Interviewer: The binder covers a largely helical patch, greasy with polar groups around it, on a STAS domain-containing protein from Hyphomicrobiales. This is the target: MPFEVREGVVALKGACTIEEAEALHEAVRDLGDARFDLSGTSYMHTAIVQVILASGGTLAARPAEVDPVLGACLDTLRPA

The binder is a nanobody, numbered sequentially along its chain, and it starts as: QVQLVESGGGLVQAGGSLRLACIASGRTSDPRVMAWFRQAPGKEREFVAAISWSLGRQYYGESVKGRFTISRDNAKNTVYLQMNRLKPEDTAVYFCAAITFDFDEDSPFKMKYFWGQGTQVTVSS

Predicted starting complex, target first:
């Protein structure tokens, strides 16, 4: 599982592919104020970014590596 | 639903400068990002620069970093690309893009790109 949820923090790790998008969506759907730690990611598919943005959550840490357009999109999240 | 019009392209000598502008109109959703891409004949469309709408953070492709600057004027709904120290390799059609997300439904969301028609930049040696 490329993500973990603990105390409202959703930590993504490694390569987050389209296959994880539904599971991530389900995990964050009921949190209300999910806080995303993306510092451990090496890759994020567009669908993962879409789930994060749709959640209305906050960004606890930026990804170390991400497509520039996707990184710019993540800037729309509030900082934690 | 976003219309984008580029201007400022033209012919310039190597080492010269151009400033492209992209005017956005008909905004109906929450754009996340404005960007510039370019496409030379026979090549894939290449990322040039992006600016996040909320923070104004700037992003650049490696081939243009240090020479090109993206900026915005929110009052005019305009994004600019200042291109300095131009090289023949910069010759391309430059496209403005607006990137939005549709989050109104529980269906699969996709990043949506709205494209301008492009403006030609030609750098002669």
């Amino acid at each position: 599982m490329p993500f973990e949820v603990r105390e409202g923090v959703v930590a993504l790790k490694g390569a987050c592919t389209i296959e994880e998008a539904e599971a991530l969506h389900e995990a964050v759907r009921d949190l209300g104020d999910a806080r995303f730690d993306l510092s451990g990611t090496s890759y994020m598919h567009t669908a993962i970014v879409q789930v994060i943005l749709a959640s209305g959550g906050t960004l606890a840490a930026r990804p170390a590596e991400v497509d520039p357009v996707l990184g710019a999109c993540l800037d729309t999240l509030r900082p934690a | 639903q976003v219309q984008l019009v580029e201007s400022g392209g033209g012919l310039v000598q190597a080492g010269g400068s151009l400033r492209l502008a992209c005017i956005a109109s008909g905004r109906t959703s929450d754009p996340r990002v404005m960007a510039w891409f370019r496409q030379a004949p026979g090549k894939e469309r290449e990322f040039v620069a992006a600016i996040s709408w909320s923070l104004g953070r700037q992003y650049y492709g490696e081939s243009v970093k240090g020479r090109f600057t993206i900026s915005r004027d929110n009052a005019k709904n305009t994004v600019y690309l200042q291109m300095n120290r131009l090289k023949p390799e910069d010759t391309a059609v430059y496209f403005c893009a607006a990137i939005t997300f549709d989050f109104d439904e529980d269906s699969p969301f996709k990043m949506k790109y709205f494209w301008g028609q492009g403006t030609q930049v030609t750098v002669s040696s």

How do the two meet?

Designer: Every structure and outcome here is a computed prediction rather than a measurement. The binder's CDR2 loop gathers around the target's Asp75, CDR1 touches Ala72, Cys73 and Thr76, the framework covers Pro68 and Val69, and CDR3 reaches across to Gln50 and Leu53. Each trial is compared with the incumbent, the best design so far.

Interviewer: What does Met111→Ile do in CDR3?

Designer: Predicted binding is greatly improved, and this becomes the incumbent. Methionine lies against the target's Leu70, whereas isoleucine settles against Gln50, Leu53 and Cys73 and makes a backbone hydrogen bond to Gln50. The binder's Phe37 and Phe101 also gain contact with the target's Val69 and Thr76, respectively. The compact, branched side chain probably lets the surfaces fit more closely.

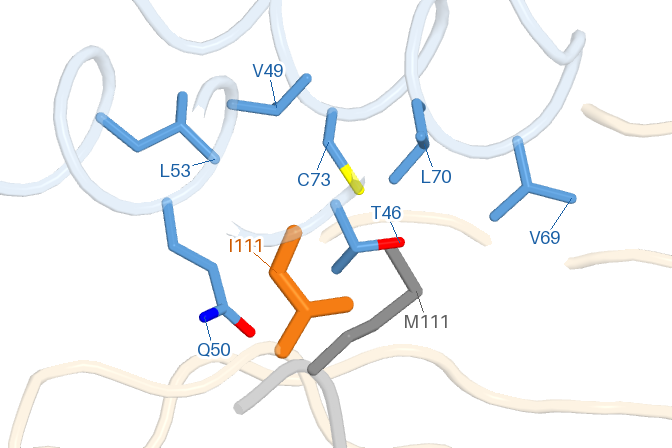
Met111→Ile, with the old side chain in gray, the new in orange, and target residues including Gln50, Leu53, Leu70 and Cys73 in blue. The close-ups each come from a single predicted structure, whose polar contacts are dashed; only those that persist from model to model count as bonds in the text.

Interviewer: And Ile111→Thr?

Designer: That sharply reduces predicted binding. Where isoleucine sits against the target's Gln50, Leu53 and Cys73, threonine leaves the binder without a reliable placement. It keeps the branching but is smaller and carries a hydroxyl, which likely suits this greasy spot poorly. Ile111 stays.

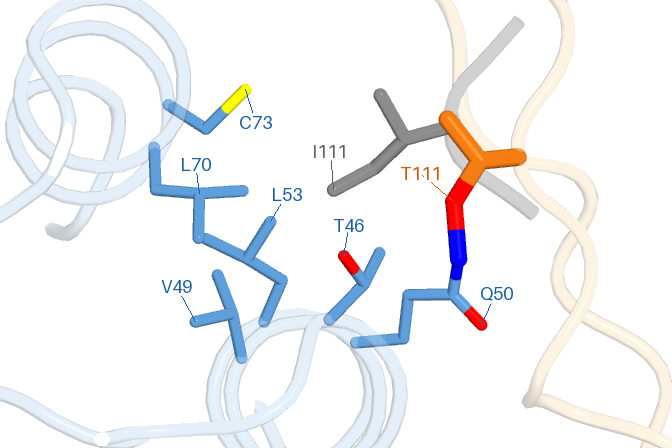
Ile111→Thr beside target residues including Gln50, Leu53 and Cys73.

Interviewer: What about Phe101→Tyr, also in CDR3?

Designer: Predicted binding is essentially unchanged. Both rings rest on the target's Leu53, Cys73 and Thr76, and the new hydroxyl adds hydrogen bonds to Thr76 and the Cys73 backbone. Those bonds may only repay the cost of taking the hydroxyl out of water. The incumbent keeps phenylalanine.

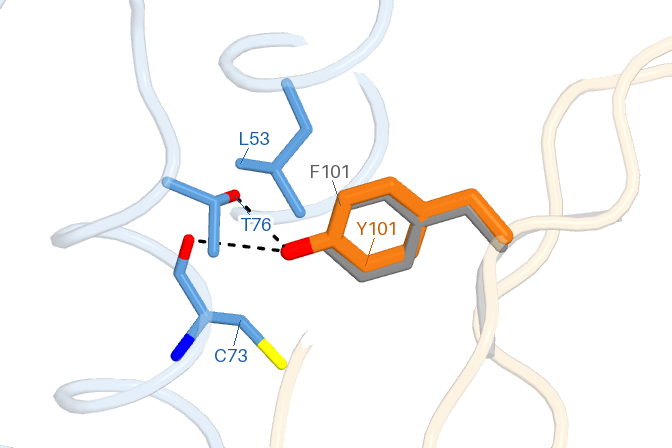
Phe101→Tyr with the target's Leu53, Cys73 and Thr76.

Interviewer: How does Tyr113→Phe fare, further along that loop?

Designer: Predicted binding is greatly reduced, so tyrosine stays. Either ring touches the target's Val69, and the contacts don't explain the loss. The hydroxyl might help hold the binder's own loop in shape, but that is conjecture.

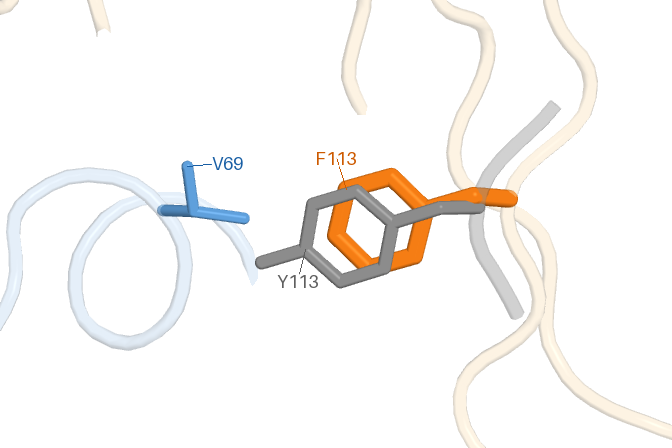
Tyr113→Phe with the target's Val69.

Interviewer: In CDR2, what happens with Tyr59→Glu?

Designer: There is a large reduction in predicted binding. Tyrosine lays its ring over the target's Pro68, Gly71 and Ala72 while hydrogen bonding to Arg62, Asp75 and the Gly71 backbone. With glutamate, no dependable arrangement of the complex emerges. Losing the ring probably matters, and a negative charge near Asp75 may add to the cost.

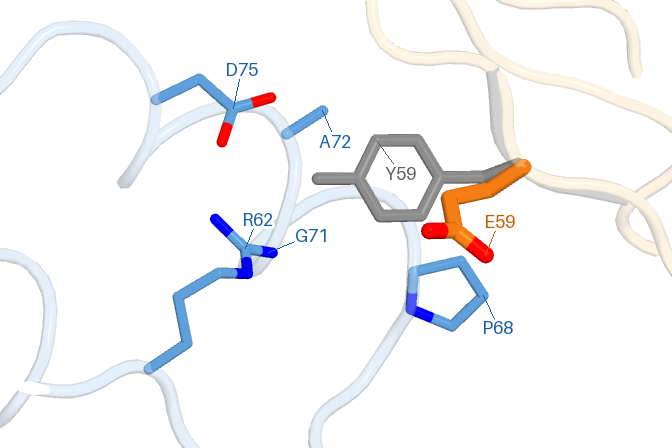
Tyr59→Glu laid onto the earlier design's pose, with the target's Arg62, Pro68, Gly71, Ala72 and Asp75.

Interviewer: And Leu55→Tyr in the same loop?

Designer: It reduces predicted binding, and leucine is retained. Leucine leans on the target's Asp75, but tyrosine finds no lasting contact, and the binder's Ser52 loses both its packing and its hydrogen bond with Asp75. The bulky ring may unsettle this part of the loop.

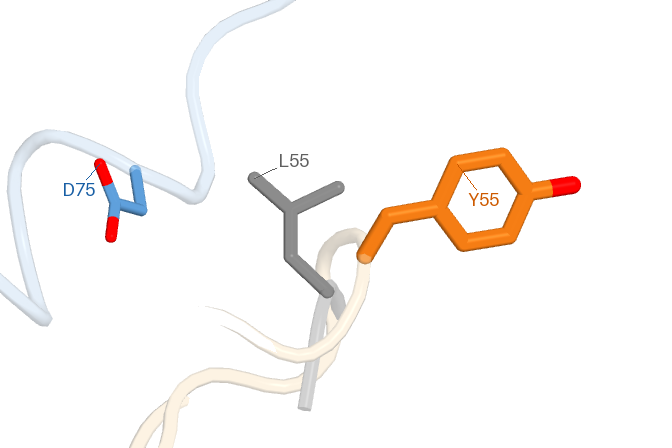
Leu55→Tyr with the target's Asp75.

Interviewer: What does Tyr59→Val give?

Designer: Predicted binding is strongly reduced, and the binder's placement becomes uncertain. Valine is hydrophobic, but it seems too short to replace the ring over the target's Pro68, Gly71 and Ala72, and its side chain cannot hydrogen bond to Arg62 or Asp75.

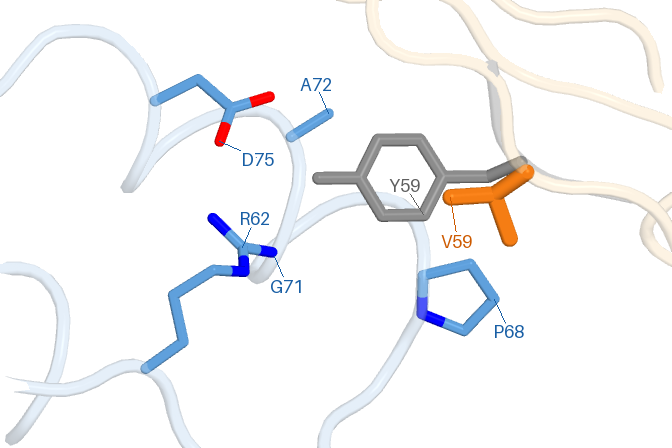
Tyr59→Val overlaid on the earlier design's pose, near the target's Arg62, Pro68, Gly71, Ala72 and Asp75.

Interviewer: Back in CDR3, how about Ile111→Ser?

Designer: Predicted binding is greatly reduced, with no trustworthy model of the complex. Serine lacks the hydrocarbon bulk that isoleucine presses against the target's Gln50, Leu53 and Cys73. Together with threonine, it suggests that small polar side chains cannot fill this site.

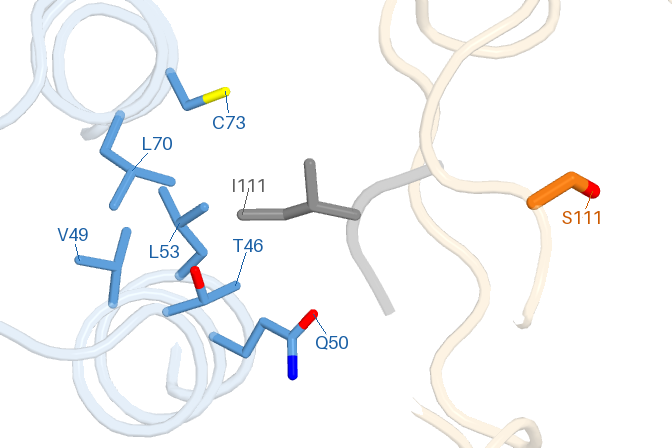
Ile111→Ser laid onto the earlier design's pose, with target residues including Gln50, Leu53 and Cys73.

Interviewer: And Phe109→Leu, nearby?

Designer: This improves predicted binding, and Leu109 joins Ile111 in the incumbent. Going into the trial, phenylalanine lies on the target's Gln50, Leu53 and Ala54, and leucine touches the same residues. The contacts alone don't explain the gain, though a smaller, more flexible side chain may fit that helix face more comfortably.

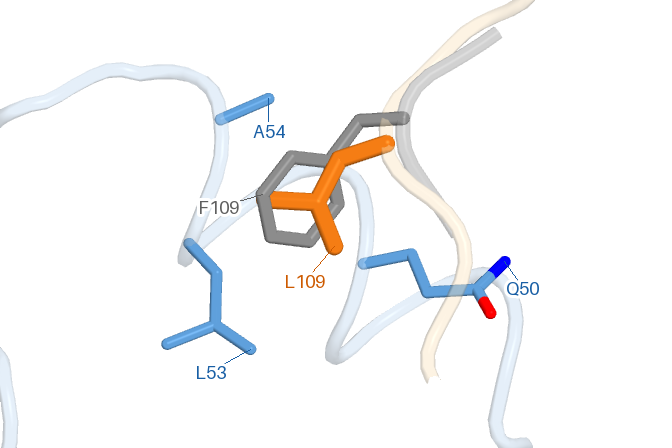
Phe109→Leu with the target's Gln50, Leu53 and Ala54.

Interviewer: What comes of pairing Ser52→Gly with Tyr59→Arg in CDR2?

Designer: Predicted binding is reduced, and neither is kept. Glycine gives up serine's contacts with the target's Ala72 and Asp75. Arginine covers the same residues as the tyrosine ring, forms a salt bridge with Asp75 and hydrogen bonds to the Pro63 and Gly71 backbones, but it brings positive charge near the target's Arg62.

On the binder, Leu109 gains a backbone hydrogen bond to the target's Gln50, while Ser54's hydrogen bond, Leu55's packing and Arg57's salt bridge, all with Asp75, disappear. The loop's hold seems looser, but neither change can be blamed alone.

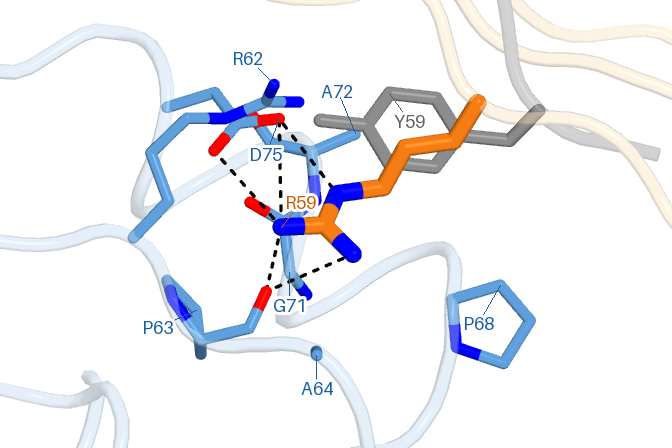
Tyr59→Arg among target residues including Arg62, Pro63, Gly71 and Asp75.

Interviewer: What about Tyr59→Lys by itself?

Designer: It reduces predicted binding severely, leaving no convincing placement. Lysine presumably cannot reproduce tyrosine's flat packing and its bonds to the target's Arg62 and Asp75. Since both charges and a small hydrophobe fare poorly, the combination of ring and hydroxyl looks important.

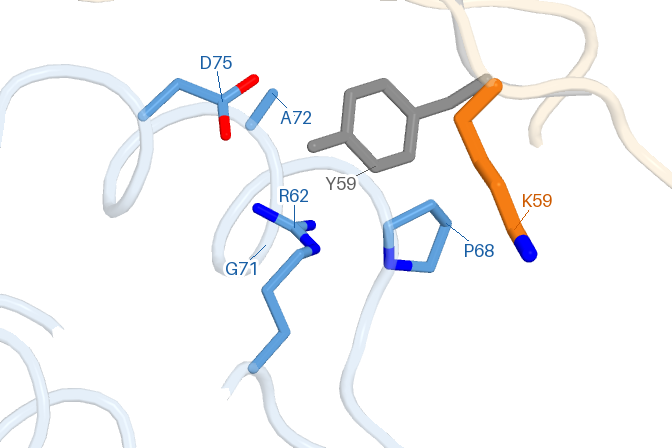
Lys59, from Tyr59→Lys, overlaid on the earlier design's pose beside the target's Arg62, Pro68, Gly71, Ala72 and Asp75.

Interviewer: How do Phe103→Tyr and Pro108→Arg do together in CDR3?

Designer: Predicted binding is improved, and both enter the incumbent. Proline has no stable contact with the target, whereas arginine forms a salt bridge with its Glu22 and rests against its His25. Neither ring at binder position 103 engages the target consistently. Arginine's long reach to an opposite charge is a plausible explanation, but no trial separates the two changes.

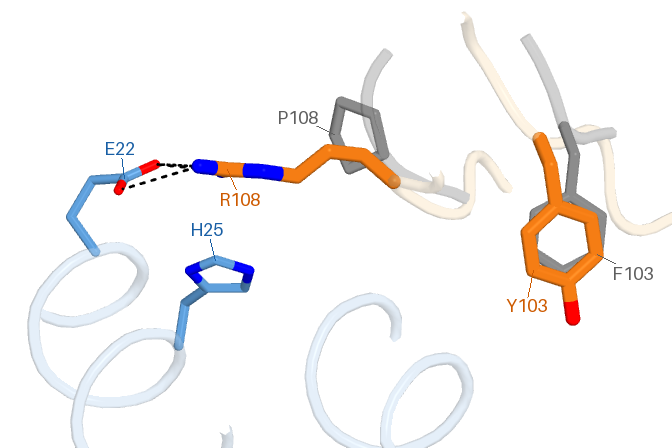
Pro108→Arg and Phe103→Tyr with the target's Glu22 and His25.

Interviewer: And Ser52→Leu with Leu109→Phe?

Designer: The pair leaves predicted binding about the same, so the incumbent stands. Leu52 touches the target's Asp75 but lacks serine's hydrogen bond and its contact with Ala72. The binder's Ser54 and Leu55 also let go of Asp75, and Tyr59 loses its bond to the target's Arg62. Phe109 keeps leucine's partners, while Ile111 gains the target's Val49. Since leucine was preferred at 109 earlier, the changes may offset each other.

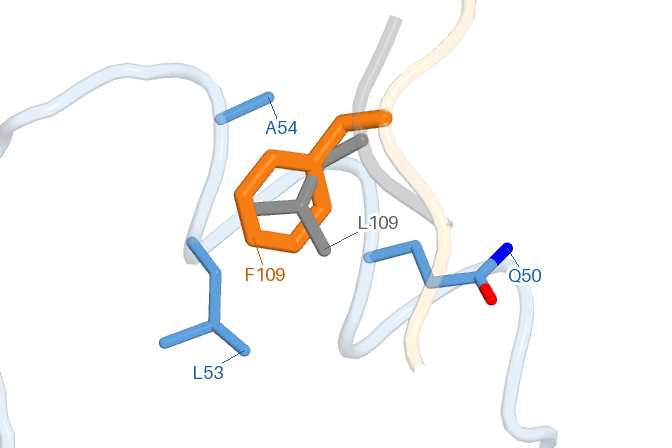
Leu109→Phe with the target's Gln50, Leu53 and Ala54.

Interviewer: What about Arg32→Tyr in CDR1, together with Leu109→Tyr?

Designer: Predicted binding is sharply reduced. Arg32 touches only the target's Thr76, while Tyr32 spreads onto Leu53 and Cys73 too. Tyr109 keeps Ala54 but loses Gln50 and Leu53. The binder's Phe101 shifts from the target's Cys73 and Thr76 toward Gln50 and Ala54, and Arg108 comes off the target's His25. The added rings may crowd the interface, though their separate effects are unknown. Neither is kept.

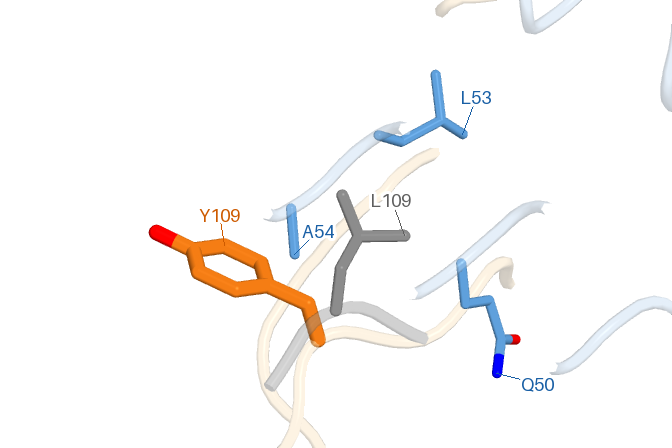
Leu109→Tyr with the target's Gln50, Leu53 and Ala54.

Interviewer: What does Leu109→Ala do?

Designer: It reduces predicted binding. Alanine reaches the target's Ala54 but no longer Gln50 or Leu53, and a new contact between the binder's Tyr103 and Ala54 apparently doesn't compensate. A methyl group is probably too little to cover this surface, and leucine stays.

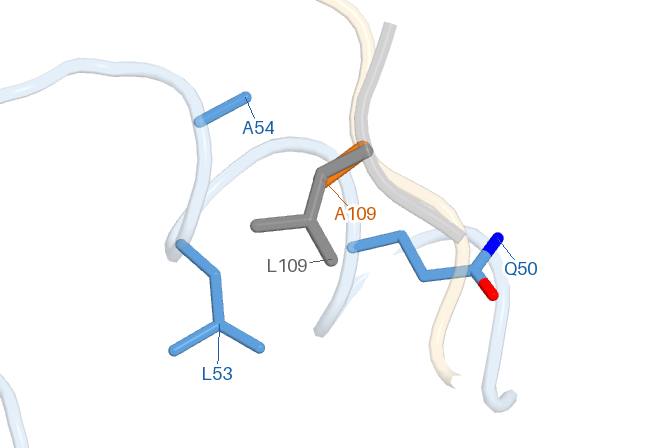
Leu109→Ala with the target's Gln50, Leu53 and Ala54.

Interviewer: And Ser52→Asn in CDR2?

Designer: Predicted binding is effectively unchanged, and serine remains. Asparagine trades serine's contacts with the target's Ala72 and Asp75 for a hydrogen bond to the Ala72 backbone. Again the binder's Ser54 and Leu55 release Asp75, and Tyr59 loses its bond to the target's Arg62, so these particular contacts appear replaceable.

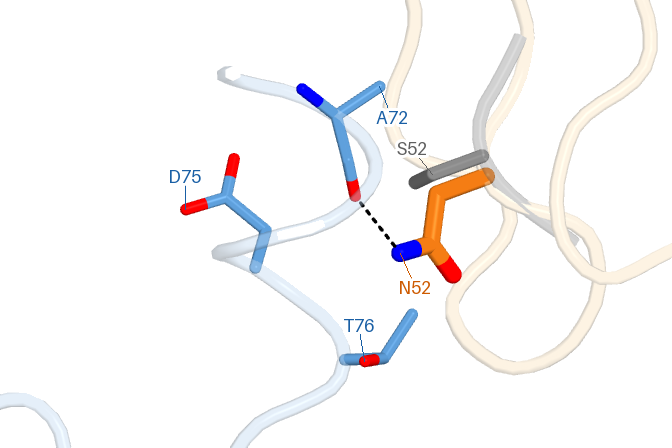
Ser52→Asn with the target's Ala72, Asp75 and Thr76.

Interviewer: How does Leu55→Thr fare?

Designer: Predicted binding holds roughly level, so the incumbent keeps leucine. Threonine only grazes the target's Asp75, where leucine rests against it, and the binder's Ser52 loses its Ala72 contact and its hydrogen bond to Asp75. That bond also vanishes with Tyr55, so its loss alone is unlikely to explain tyrosine's result. Bulk is the likelier cause there.

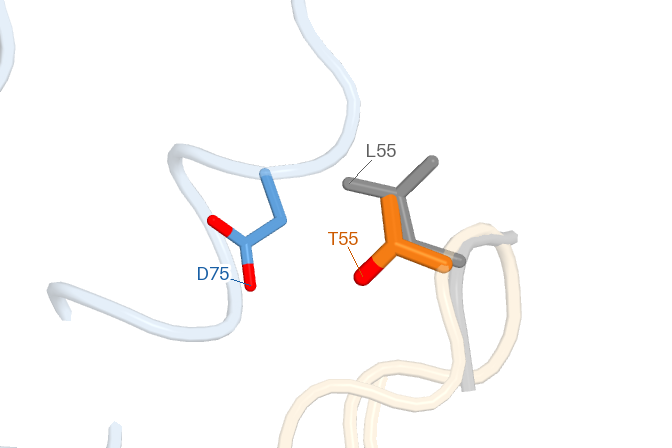
Leu55→Thr with the target's Asp75.

Interviewer: Which design comes out best overall?

Designer: The one carrying Phe103→Tyr, Pro108→Arg, Phe109→Leu and Met111→Ile, all in CDR3. Its predicted binding is greatly improved over the start, and its interface is modelled with confidence. Its sequence is: QVQLVESGGGLVQAGGSLRLACIASGRTSDPRVMAWFRQAPGKEREFVAAISWSLGRQYYGESVKGRFTISRDNAKNTVYLQMNRLKPEDTAVYFCAAITFDYDEDSRLKIKYFWGQGTQVTVSS

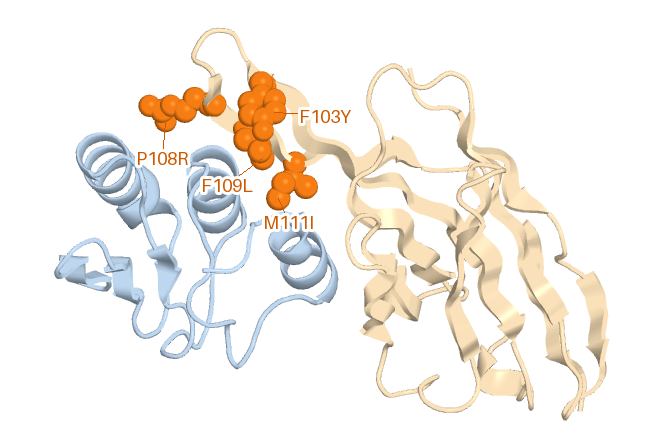
The whole final complex, with the target in pale blue, the binder in pale orange, and side chains that differ from the start as orange spheres.

Interviewer: So what does this target want from a binder?

Designer: The predictions favor medium-sized, branched hydrophobes over the target's Gln50 and Leu53: isoleucine at binder position 111, which also reaches Cys73, and leucine at 109. Beside them, either phenylalanine or tyrosine serves at 101. They favor tyrosine at 59, lying over the target's Pro68, Gly71 and Ala72 and bonding to Asp75, and tyrosine at 113, against Val69. Arginine at 108, tested only alongside Tyr103, complements the target's Glu22. Binder positions 52 and 55 allow some variation.

The predictions argue against small polar residues at 111, alanine at 109, replacing Tyr59, removing the Tyr113 hydroxyl, and placing tyrosine at 55 or at 32 and 109 together. On this surface, a close fit appears to matter more than added bulk or an extra hydrogen bond.